Nanobody variants against ribosomal protein bL21

Target, the bacterial large ribosomal subunit protein bL21: MYIVFEKDGFQYVADKGDVLKLQKIDVPEGEKIIIDKVLLLKDNDNVEIGKPYIEGVKLEAEVVEHGHDPTIIVYKYKRRKNYRRKKGHRQLYTRVKITNVLREE

Starting nanobody (VHH): QVQLVESGGGLVQAGGSLRLSCAASGSISSIYLMGWYRQAPGKQRDFLAVIDSDGDTYYADSVKGRFTISRDNAKNTAYLQMNSLKVEDTAVYYCAAATRRGDRPFYWGQGTQVTVSS

Computed backbone of the complex, before any changes:
Amino acid sequence: MYIVFEKDGFQYVADKGDVLKLQKIDVPEGEKIIIDKVLLLKDNDNVEIGKPYIEGVKLEAEVVEHGHDPTIIVYKYKRRKNYRRKKGHRQLYTRVKITNVLREE
Amino acid sequence: QVQLVESGGGLVQAGGSLRLSCAASGSISSIYLMGWYRQAPGKQRDFLAVIDSDGDTYYADSVKGRFTISRDNAKNTAYLQMNSLKVEDTAVYYCAAATRRGDRPFYWGQGTQVTVSS
């Protein structure tokens, strides 16, 4: 099974149970969000294709964590006390777990 | 880290054929999905076709039976064979790729123009 969806102008592919890194979402950890732009849904031999989005199909996801993307800066600043604070917070993200495919009947 | 480059676009008469290529380069170990979209001026970007890592293919109804997607995993390249072209197929054609599930958004090429004349 895989799902192609769009969030904040970007497209992703995931399966149910996957944890994804999305742009920052102002929702607390442990709470749920709805992803309402599903482009393609493949479940074994059944395929639904949106035009551009599949009507009546949404994803439920749970917010797992919020964080930053600082990898290269972190190594360079490990030897300087407090200096890494000034560069380590440019890219914010939210990890979500895909928990359900929701269908309107 | 990944670049997609489309090629094979151009001018073709209605009823003719074109084959588009999309070559992926950069830091790639594998590609999970590759697909094709198009956008005509003033319209939304339309889905055309997708091929997954198992080789399964899916098409929009508007091109089913006329367009065929394929891929060469050794070259990280997708192809779109377009037959029986119509004037309404005139658009910029974009390649898209997902290198892995869930980790990063899709990569997009810059597009290649296809113009079908009557």
């Amino acid at each position: 099974m895989y799902i192609v969806f769009e969030k904040d102008g970007f497209q992703y592919v995931a399966d149910k149970g996957d944890v994804l890194k999305l742009q920052k979402i102002d929702v607390p950890e442990g709470e749920k969000i709805i992803i309402d732009k599903v482009l393609l849904l493949k479940d074994n031999d059944n395929v639904e294709i949106g035009k551009p989005y599949i009507e009546g199909v949404k994803l439920e996801a749970e917010v797992v964590e919020h964080g930053h993307d600082p990898t290269i800066i972190v190594y360079k600043y490990k030897r300087r006390k407090n200096y890494r604070r000034k560069k380590g917070h440019r890219q914010l993200y939210t990890r979500v777990k895909i928990t359900n495919v929701l269908r309107e009947e | 880290q990944v670049q997609l480059v489309e090629s094979g676009g151009g001018l073709v008469q209605a009823g003719g054929s074109l084959r588009l290529s999309c070559a992926a380069s950069g830091s790639i170990s594998s590609i999970y999905l590759m697909g094709w979209y198009r956008q005509a001026p003033g319209k939304q970007r339309d889905f055309l076709a997708v091929i997954d890592s198992d080789g399964d293919t899916y098409y929009a109804d508007s091109v089913k039976g006329r367009f065929t997607i394929s891929r060469d995993n050794a070259k990280n390249t997708a192809y779109l064979q377009m037959n029986s072209l119509k004037v309404e197929d005139t658009a910029v054609y974009y390649c898209a790729a997902a290198t892995r599930r869930g980790d990063r958004p899709f990569y997009w090429g810059q597009g290649t123009q296809v113009t079908v004349s009557s």

The site lies mostly on β-strands of the target. Binder Y32 and L33 in CDR1 rest on target Y2 and V13, while binder D52, D56 and Y58 in CDR2 gather around target K42. In CDR3, P105 and F106 lie along target F10 to V13, and framework F47 covers target L40 and I49. Residues are numbered sequentially along each chain, not by an antibody scheme, and every change is in the binder. All structures and binding effects here are computed, not measured.

Each variant is built on the best design so far, called the reference, and compared with it. The starting nanobody is the first reference.

1. Y32F removes the hydroxyl from the CDR1 tyrosine that rests on target Y2 and V13. Computed binding goes up, and this variant becomes the reference. F32 keeps both contacts and binder A98 now meets target V13, while binder R101 loses target A14 and D15, including the salt bridge to D15. A less polar ring probably suits this hydrophobic patch better.

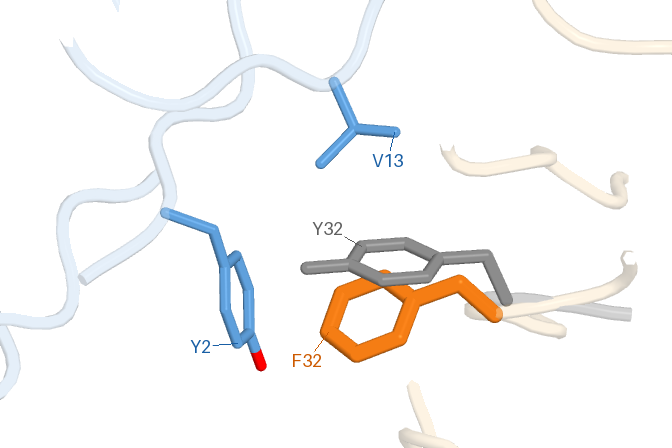
Y32F beside target Y2 and V13, with the old side chain in gray, the new one in orange and target residues in blue. Here and below, any dashes link polar atoms that lie close in one sampled model; the discussion ignores those that don't recur across predictions.

2. F32L puts a branched aliphatic side chain in place of the ring lying against target Y2 and V13. Predicted affinity is much lower, and F32 stays. The model cannot place this variant reliably, so there are no contacts to read. Leucine may lack the reach and flat face needed to cover both target residues.

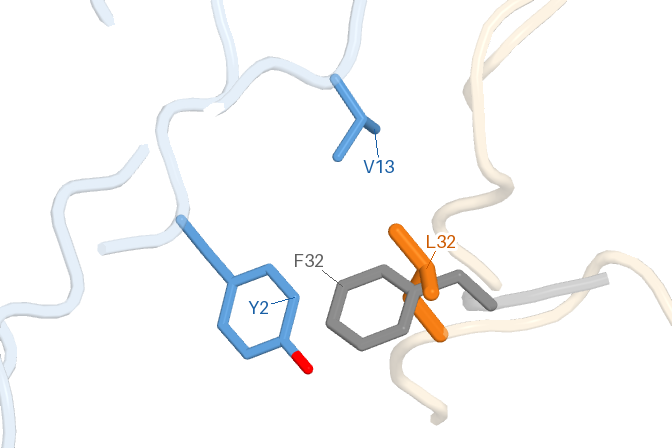
F32L with target Y2 and V13.

3. A98G deletes the methyl group at the base of CDR3 that touches target V13. The variant is predicted to bind better and becomes the reference. G98 only grazes V13, while binder F106 picks up packing against that valine, a contact also seen in the starting design. Removing the methyl may give the larger ring room to settle.

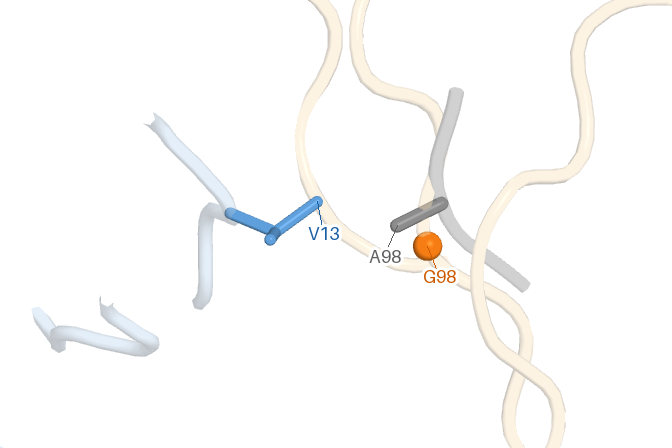
A98G next to target V13.

4. F32W/G98A enlarges the ring on target Y2 and V13 and restores the methyl where glycine skims V13. Computed binding drops sharply, and neither change is kept. No dependable complex emerges. Added bulk at both positions could crowd V13, although the two effects cannot be separated here.

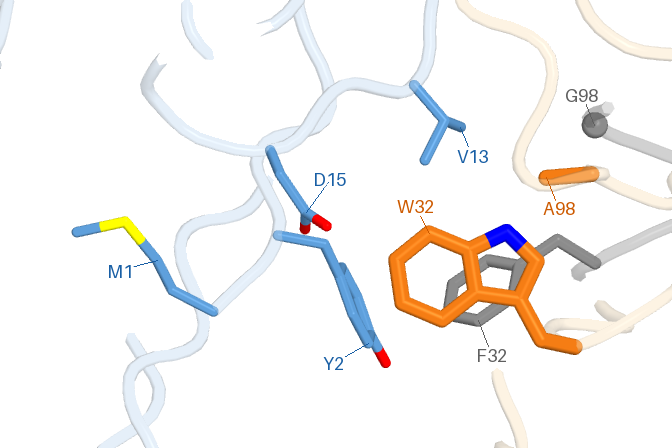
F32W/G98A with target M1, Y2, V13 and D15.

5. G98A/P105Q replaces the glycine that brushes target V13 and the CDR3 proline that sits on target F10 and Y12. By the model, this variant is far less likely to bind, so the reference stands. Its placement is uncertain. The pair undoes an earlier gain and swaps a rigid, nonpolar residue for a flexible, polar one, and either could contribute.

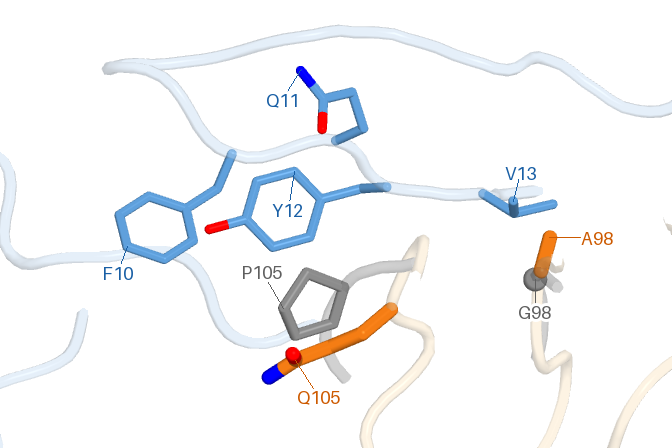
G98A/P105Q with target F10, Q11, Y12 and V13.

6. F32L, now on a reference carrying G98, again removes the ring that spans target Y2 and V13. Predicted affinity is lower, and the change is dropped. This time the contacts can be read: L32 keeps V13 but loses Y2. That supports the idea that leucine is too small to bridge the patch.

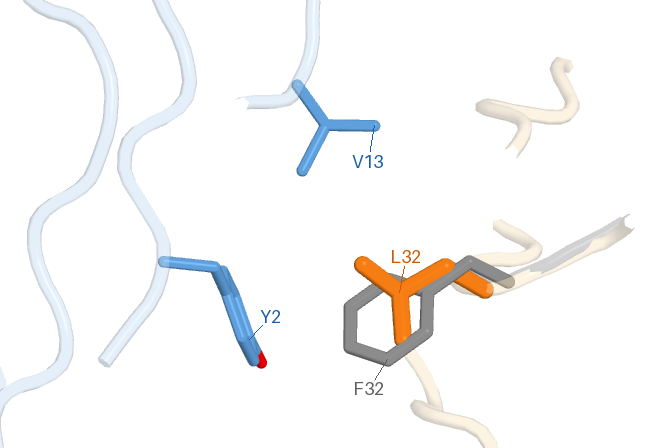
F32L beside target Y2 and V13.

7. D52R reverses the charge of a CDR2 aspartate that forms a salt bridge with target K42 and both touches and hydrogen-bonds to target Y2. The variant is predicted to bind much worse, and D52 remains. The model settles on no trustworthy arrangement. A long, positive side chain probably fits poorly here and may be repelled by the lysine.

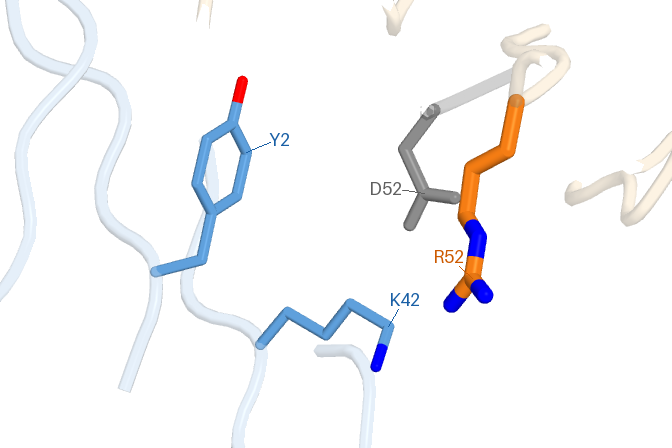
D52R with target Y2 and K42.

8. Y58D replaces a CDR2 tyrosine that lies against target K42 and V47 and hydrogen-bonds to K42. Computed binding rises, making Y32F/Y58D/A98G the reference. D58 still touches both residues and now forms a salt bridge with K42. Binder F47 gains contact with target L40, while binder D52 loses its hydrogen bond and packing with target Y2 and its salt bridge to K42. A smaller, polar side chain may sit more easily beside the lysine, though the share owed to charge is unclear.

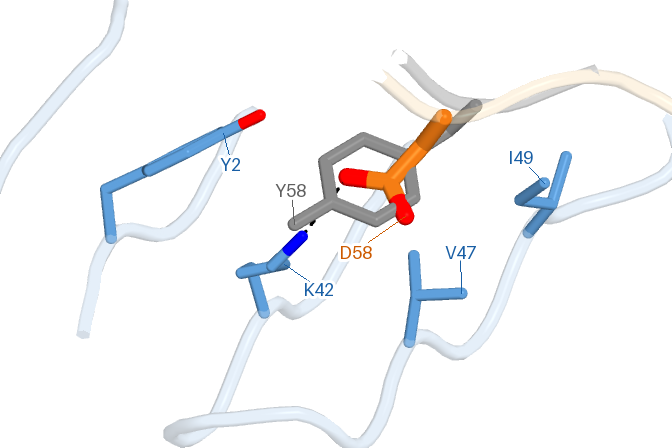
Y58D with target Y2, K42, V47 and I49.

9. F32I exchanges the ring on target Y2 and V13 for a β-branched side chain. Predicted affinity is far lower, leaving the reference as it is. No reliable binding geometry is found. Like leucine, isoleucine is hydrophobic but has no ring, which suggests that shape matters as well as greasiness.

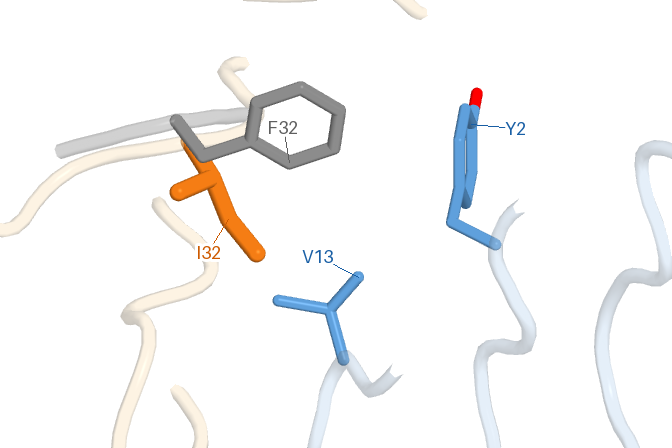
F32I laid onto the earlier design's pose, with target Y2 and V13.

10. F32E puts a carboxylate where phenylalanine meets target Y2 and V13. The model makes this variant much less likely to bind, and it is set aside. It yields no credible complex. The likely cost is losing the ring while bringing a charge onto a largely nonpolar surface.

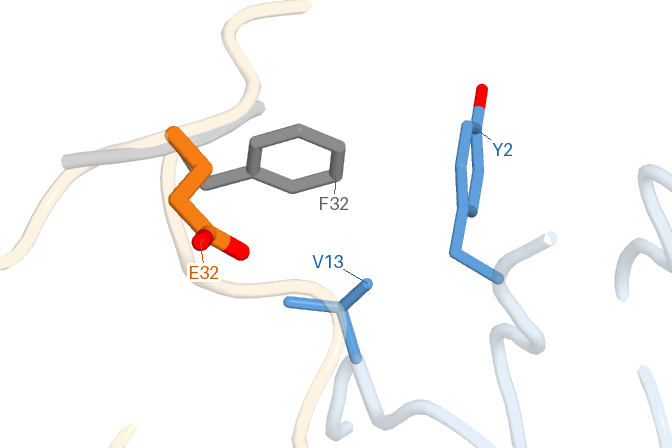
F32E overlaid on the earlier design's pose, with target Y2 and V13.

11. P105I replaces the proline resting on target F10 and Y12 with another nonpolar residue. Computed binding is about the same, and the reference keeps P105. I105 holds Y12 but not F10. Binder R104 gains a backbone hydrogen bond to target V13, plus packing and a salt bridge with target D18. Meanwhile binder F32 loses V13, and binder G102 loses a backbone hydrogen bond to target K21. The gains and losses appear to cancel.

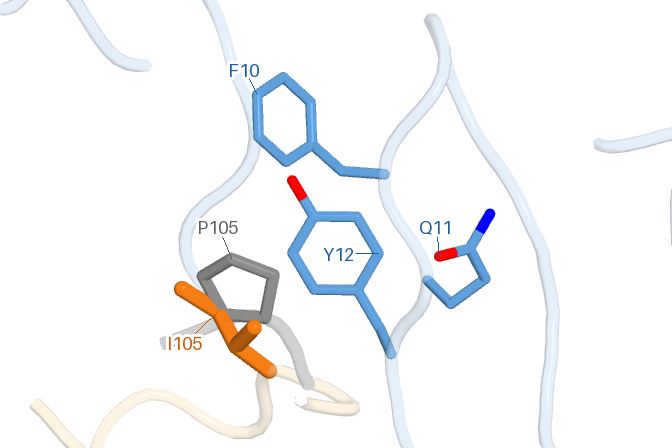
P105I with target F10, Q11 and Y12.

12. I31L/D52E alters a CDR1 residue with no lasting target contact and lengthens the aspartate that now only brushes target Y2. The pair is predicted to bind worse and is not kept. L31 also makes no steady contact, while E52 lies against Y2 and forms a salt bridge with target K42. These added contacts do not explain the decline, and neither change is tested alone.

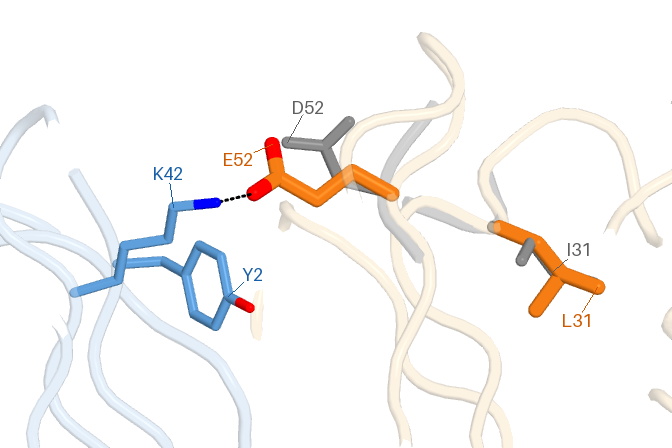
I31L/D52E with target Y2 and K42.

13. I28T/D52E again extends the aspartate grazing target Y2, this time with a polar replacement for a CDR1 isoleucine that has no steady target contact. Computed binding falls steeply, and the reference holds. The variant cannot be placed with confidence. Both variants carrying E52 fare poorly, which casts suspicion on it, but T28 might also disturb the shape of CDR1.

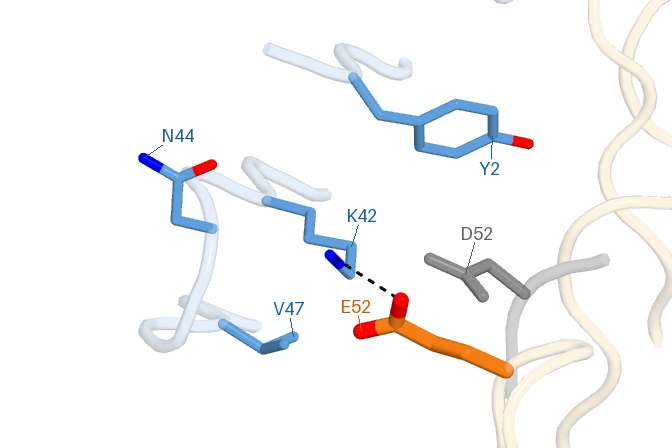
D52E with target Y2, K42, N44 and V47.

14. R104V removes a positive charge from a CDR3 position in marginal contact with target Y12. Predicted affinity is essentially unchanged, so R104 stays in the reference. V104 is just as marginal against Y12, suggesting that this side chain adds little direct contact.

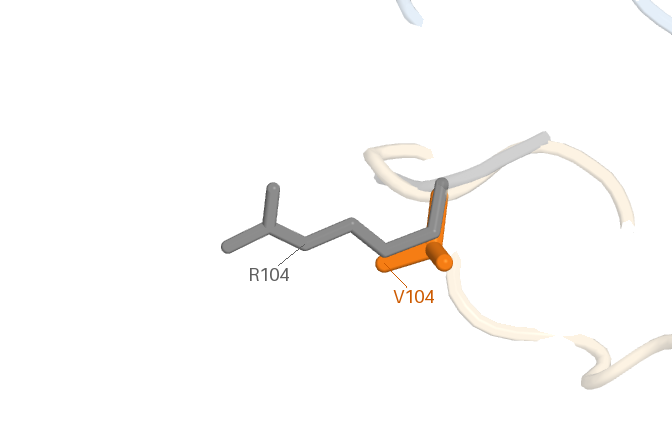
R104V, with no target residue close enough to be drawn.

15. F32Y/T99S returns the hydroxyl to the ring on target Y2 and V13 and trims a CDR3 threonine that scarcely reaches V13. This variant is far less likely to bind, by the model, and is discarded. No convincing pose results. The direction agrees with the earlier preference for phenylalanine over tyrosine, but S99 may share in the loss.

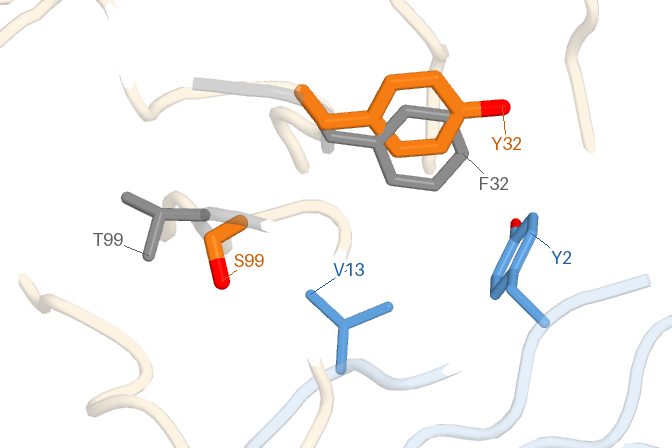
F32Y/T99S laid onto the earlier design's pose, with target Y2 and V13.

16. T99A removes the hydroxyl and the branch from that same threonine at the edge of target V13. Computed binding holds roughly level, and the change is not carried forward. A99 still only skims V13, and binder G102 loses its backbone hydrogen bond to target K21. Neither the threonine side chain nor that bond seems essential.

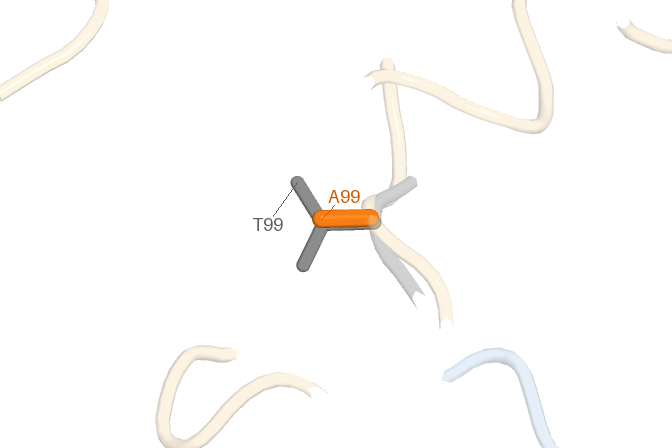
T99A, with no target residue near enough to be drawn.

17. D56N/R104E neutralizes a CDR2 aspartate salt-bridged to target K42 and reverses the charge of the arginine grazing target Y12. Predicted affinity is higher, and both changes enter the reference. N56 has no steady target contact and E104 barely reaches Y12, so the contacts do not account for the gain. Binder D58 may make a second acid near K42 unnecessary, but neither change can be credited alone.

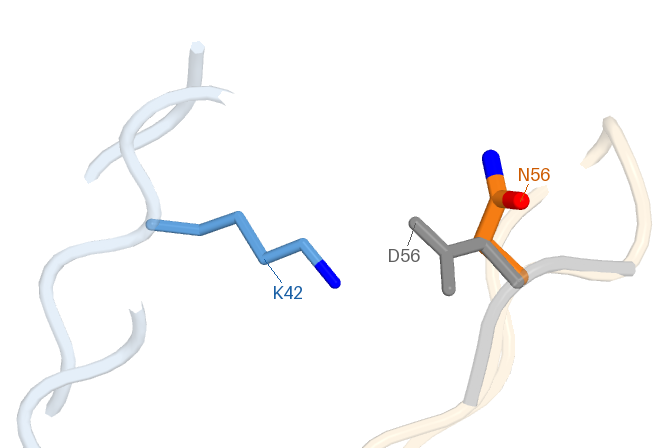
D56N with target K42.

18. F106V shrinks the CDR3 residue that contacts target V4, Q11, Y12 and V13 and makes a backbone hydrogen bond with Q11. The variant is predicted to bind far worse, and F106 is retained. The model finds no secure placement. Valine probably cannot fill the space the ring occupies, which could also loosen the backbone pairing.

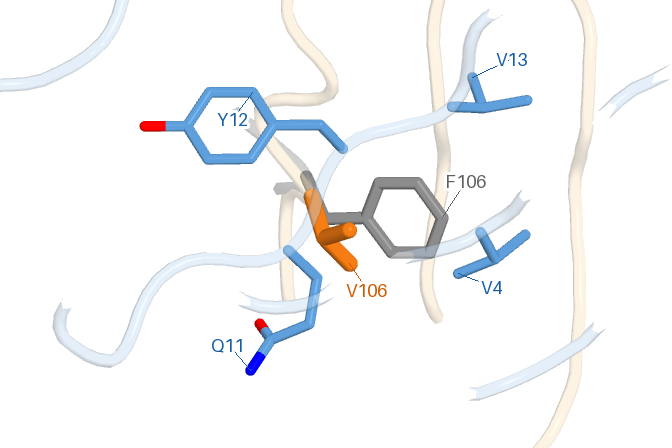
F106V overlaid on the earlier design's pose, with target V4, Q11, Y12 and V13.

19. D58Q/G102N replaces the aspartate that touches target K42 and V47 and salt-bridges K42, along with the CDR3 glycine whose backbone bonds to target K21. Computed binding hardly moves, and the reference is unchanged. Q58 keeps both packing contacts without the salt bridge, and N102 has no steady contact. Unless the changes offset each other, position 58 seems to need a modestly sized polar side chain more than a charge.

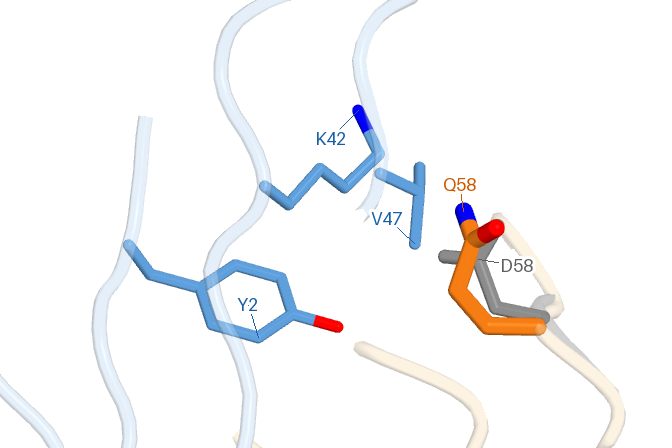
D58Q with target Y2, K42 and V47.

The best design overall is variant 17, which carries Y32F/D56N/Y58D/A98G/R104E. It is predicted to bind far better than the starting nanobody, and its interface is modelled with confidence.

Final sequence: QVQLVESGGGLVQAGGSLRLSCAASGSISSIFLMGWYRQAPGKQRDFLAVIDSDGNTDYADSVKGRFTISRDNAKNTAYLQMNSLKVEDTAVYYCAAGTRRGDEPFYWGQGTQVTVSS

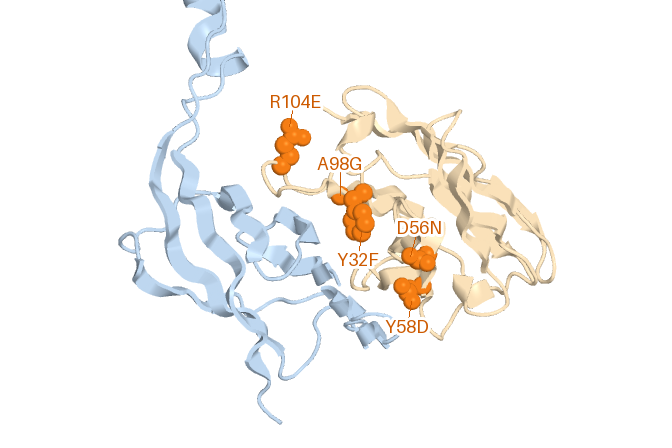
The whole final complex, with the target in pale blue, the binder in pale orange and side chains that differ from the start as orange spheres.

The predictions favor a binder that covers the patch around target V13 with two phenylalanines. Binder F32 spans target Y2 and V13, and binder F106 lies on target V4 and Q11 to V13, its backbone bonded to Q11. Glycine is preferred to alanine at binder position 98, apparently to leave room. Position 105 accepts nonpolar proline or isoleucine against target Y12. Beside target K42 and V47, position 58 favors aspartate over tyrosine and seems to tolerate glutamine.

Other contacts in the final model are untested. Binder L33 shares target Y2 and V13, and framework F47 covers target L40 and I49. Binder W108 hydrogen-bonds to target Q11, and binder Q44 touches target P52. Binder R100 and D103 form salt bridges with target D15 and R95, respectively.

The predictions argue against aliphatic or acidic residues at binder position 32, valine at 106 and arginine at 52. Tryptophan at 32, glutamate at 52 and glutamine at 105 also look unfavorable, though each appears only alongside another change. Positions 99 and 104 allow more freedom. Overall, computed binding seems to depend more on well-fitted aromatic packing than on extra salt bridges.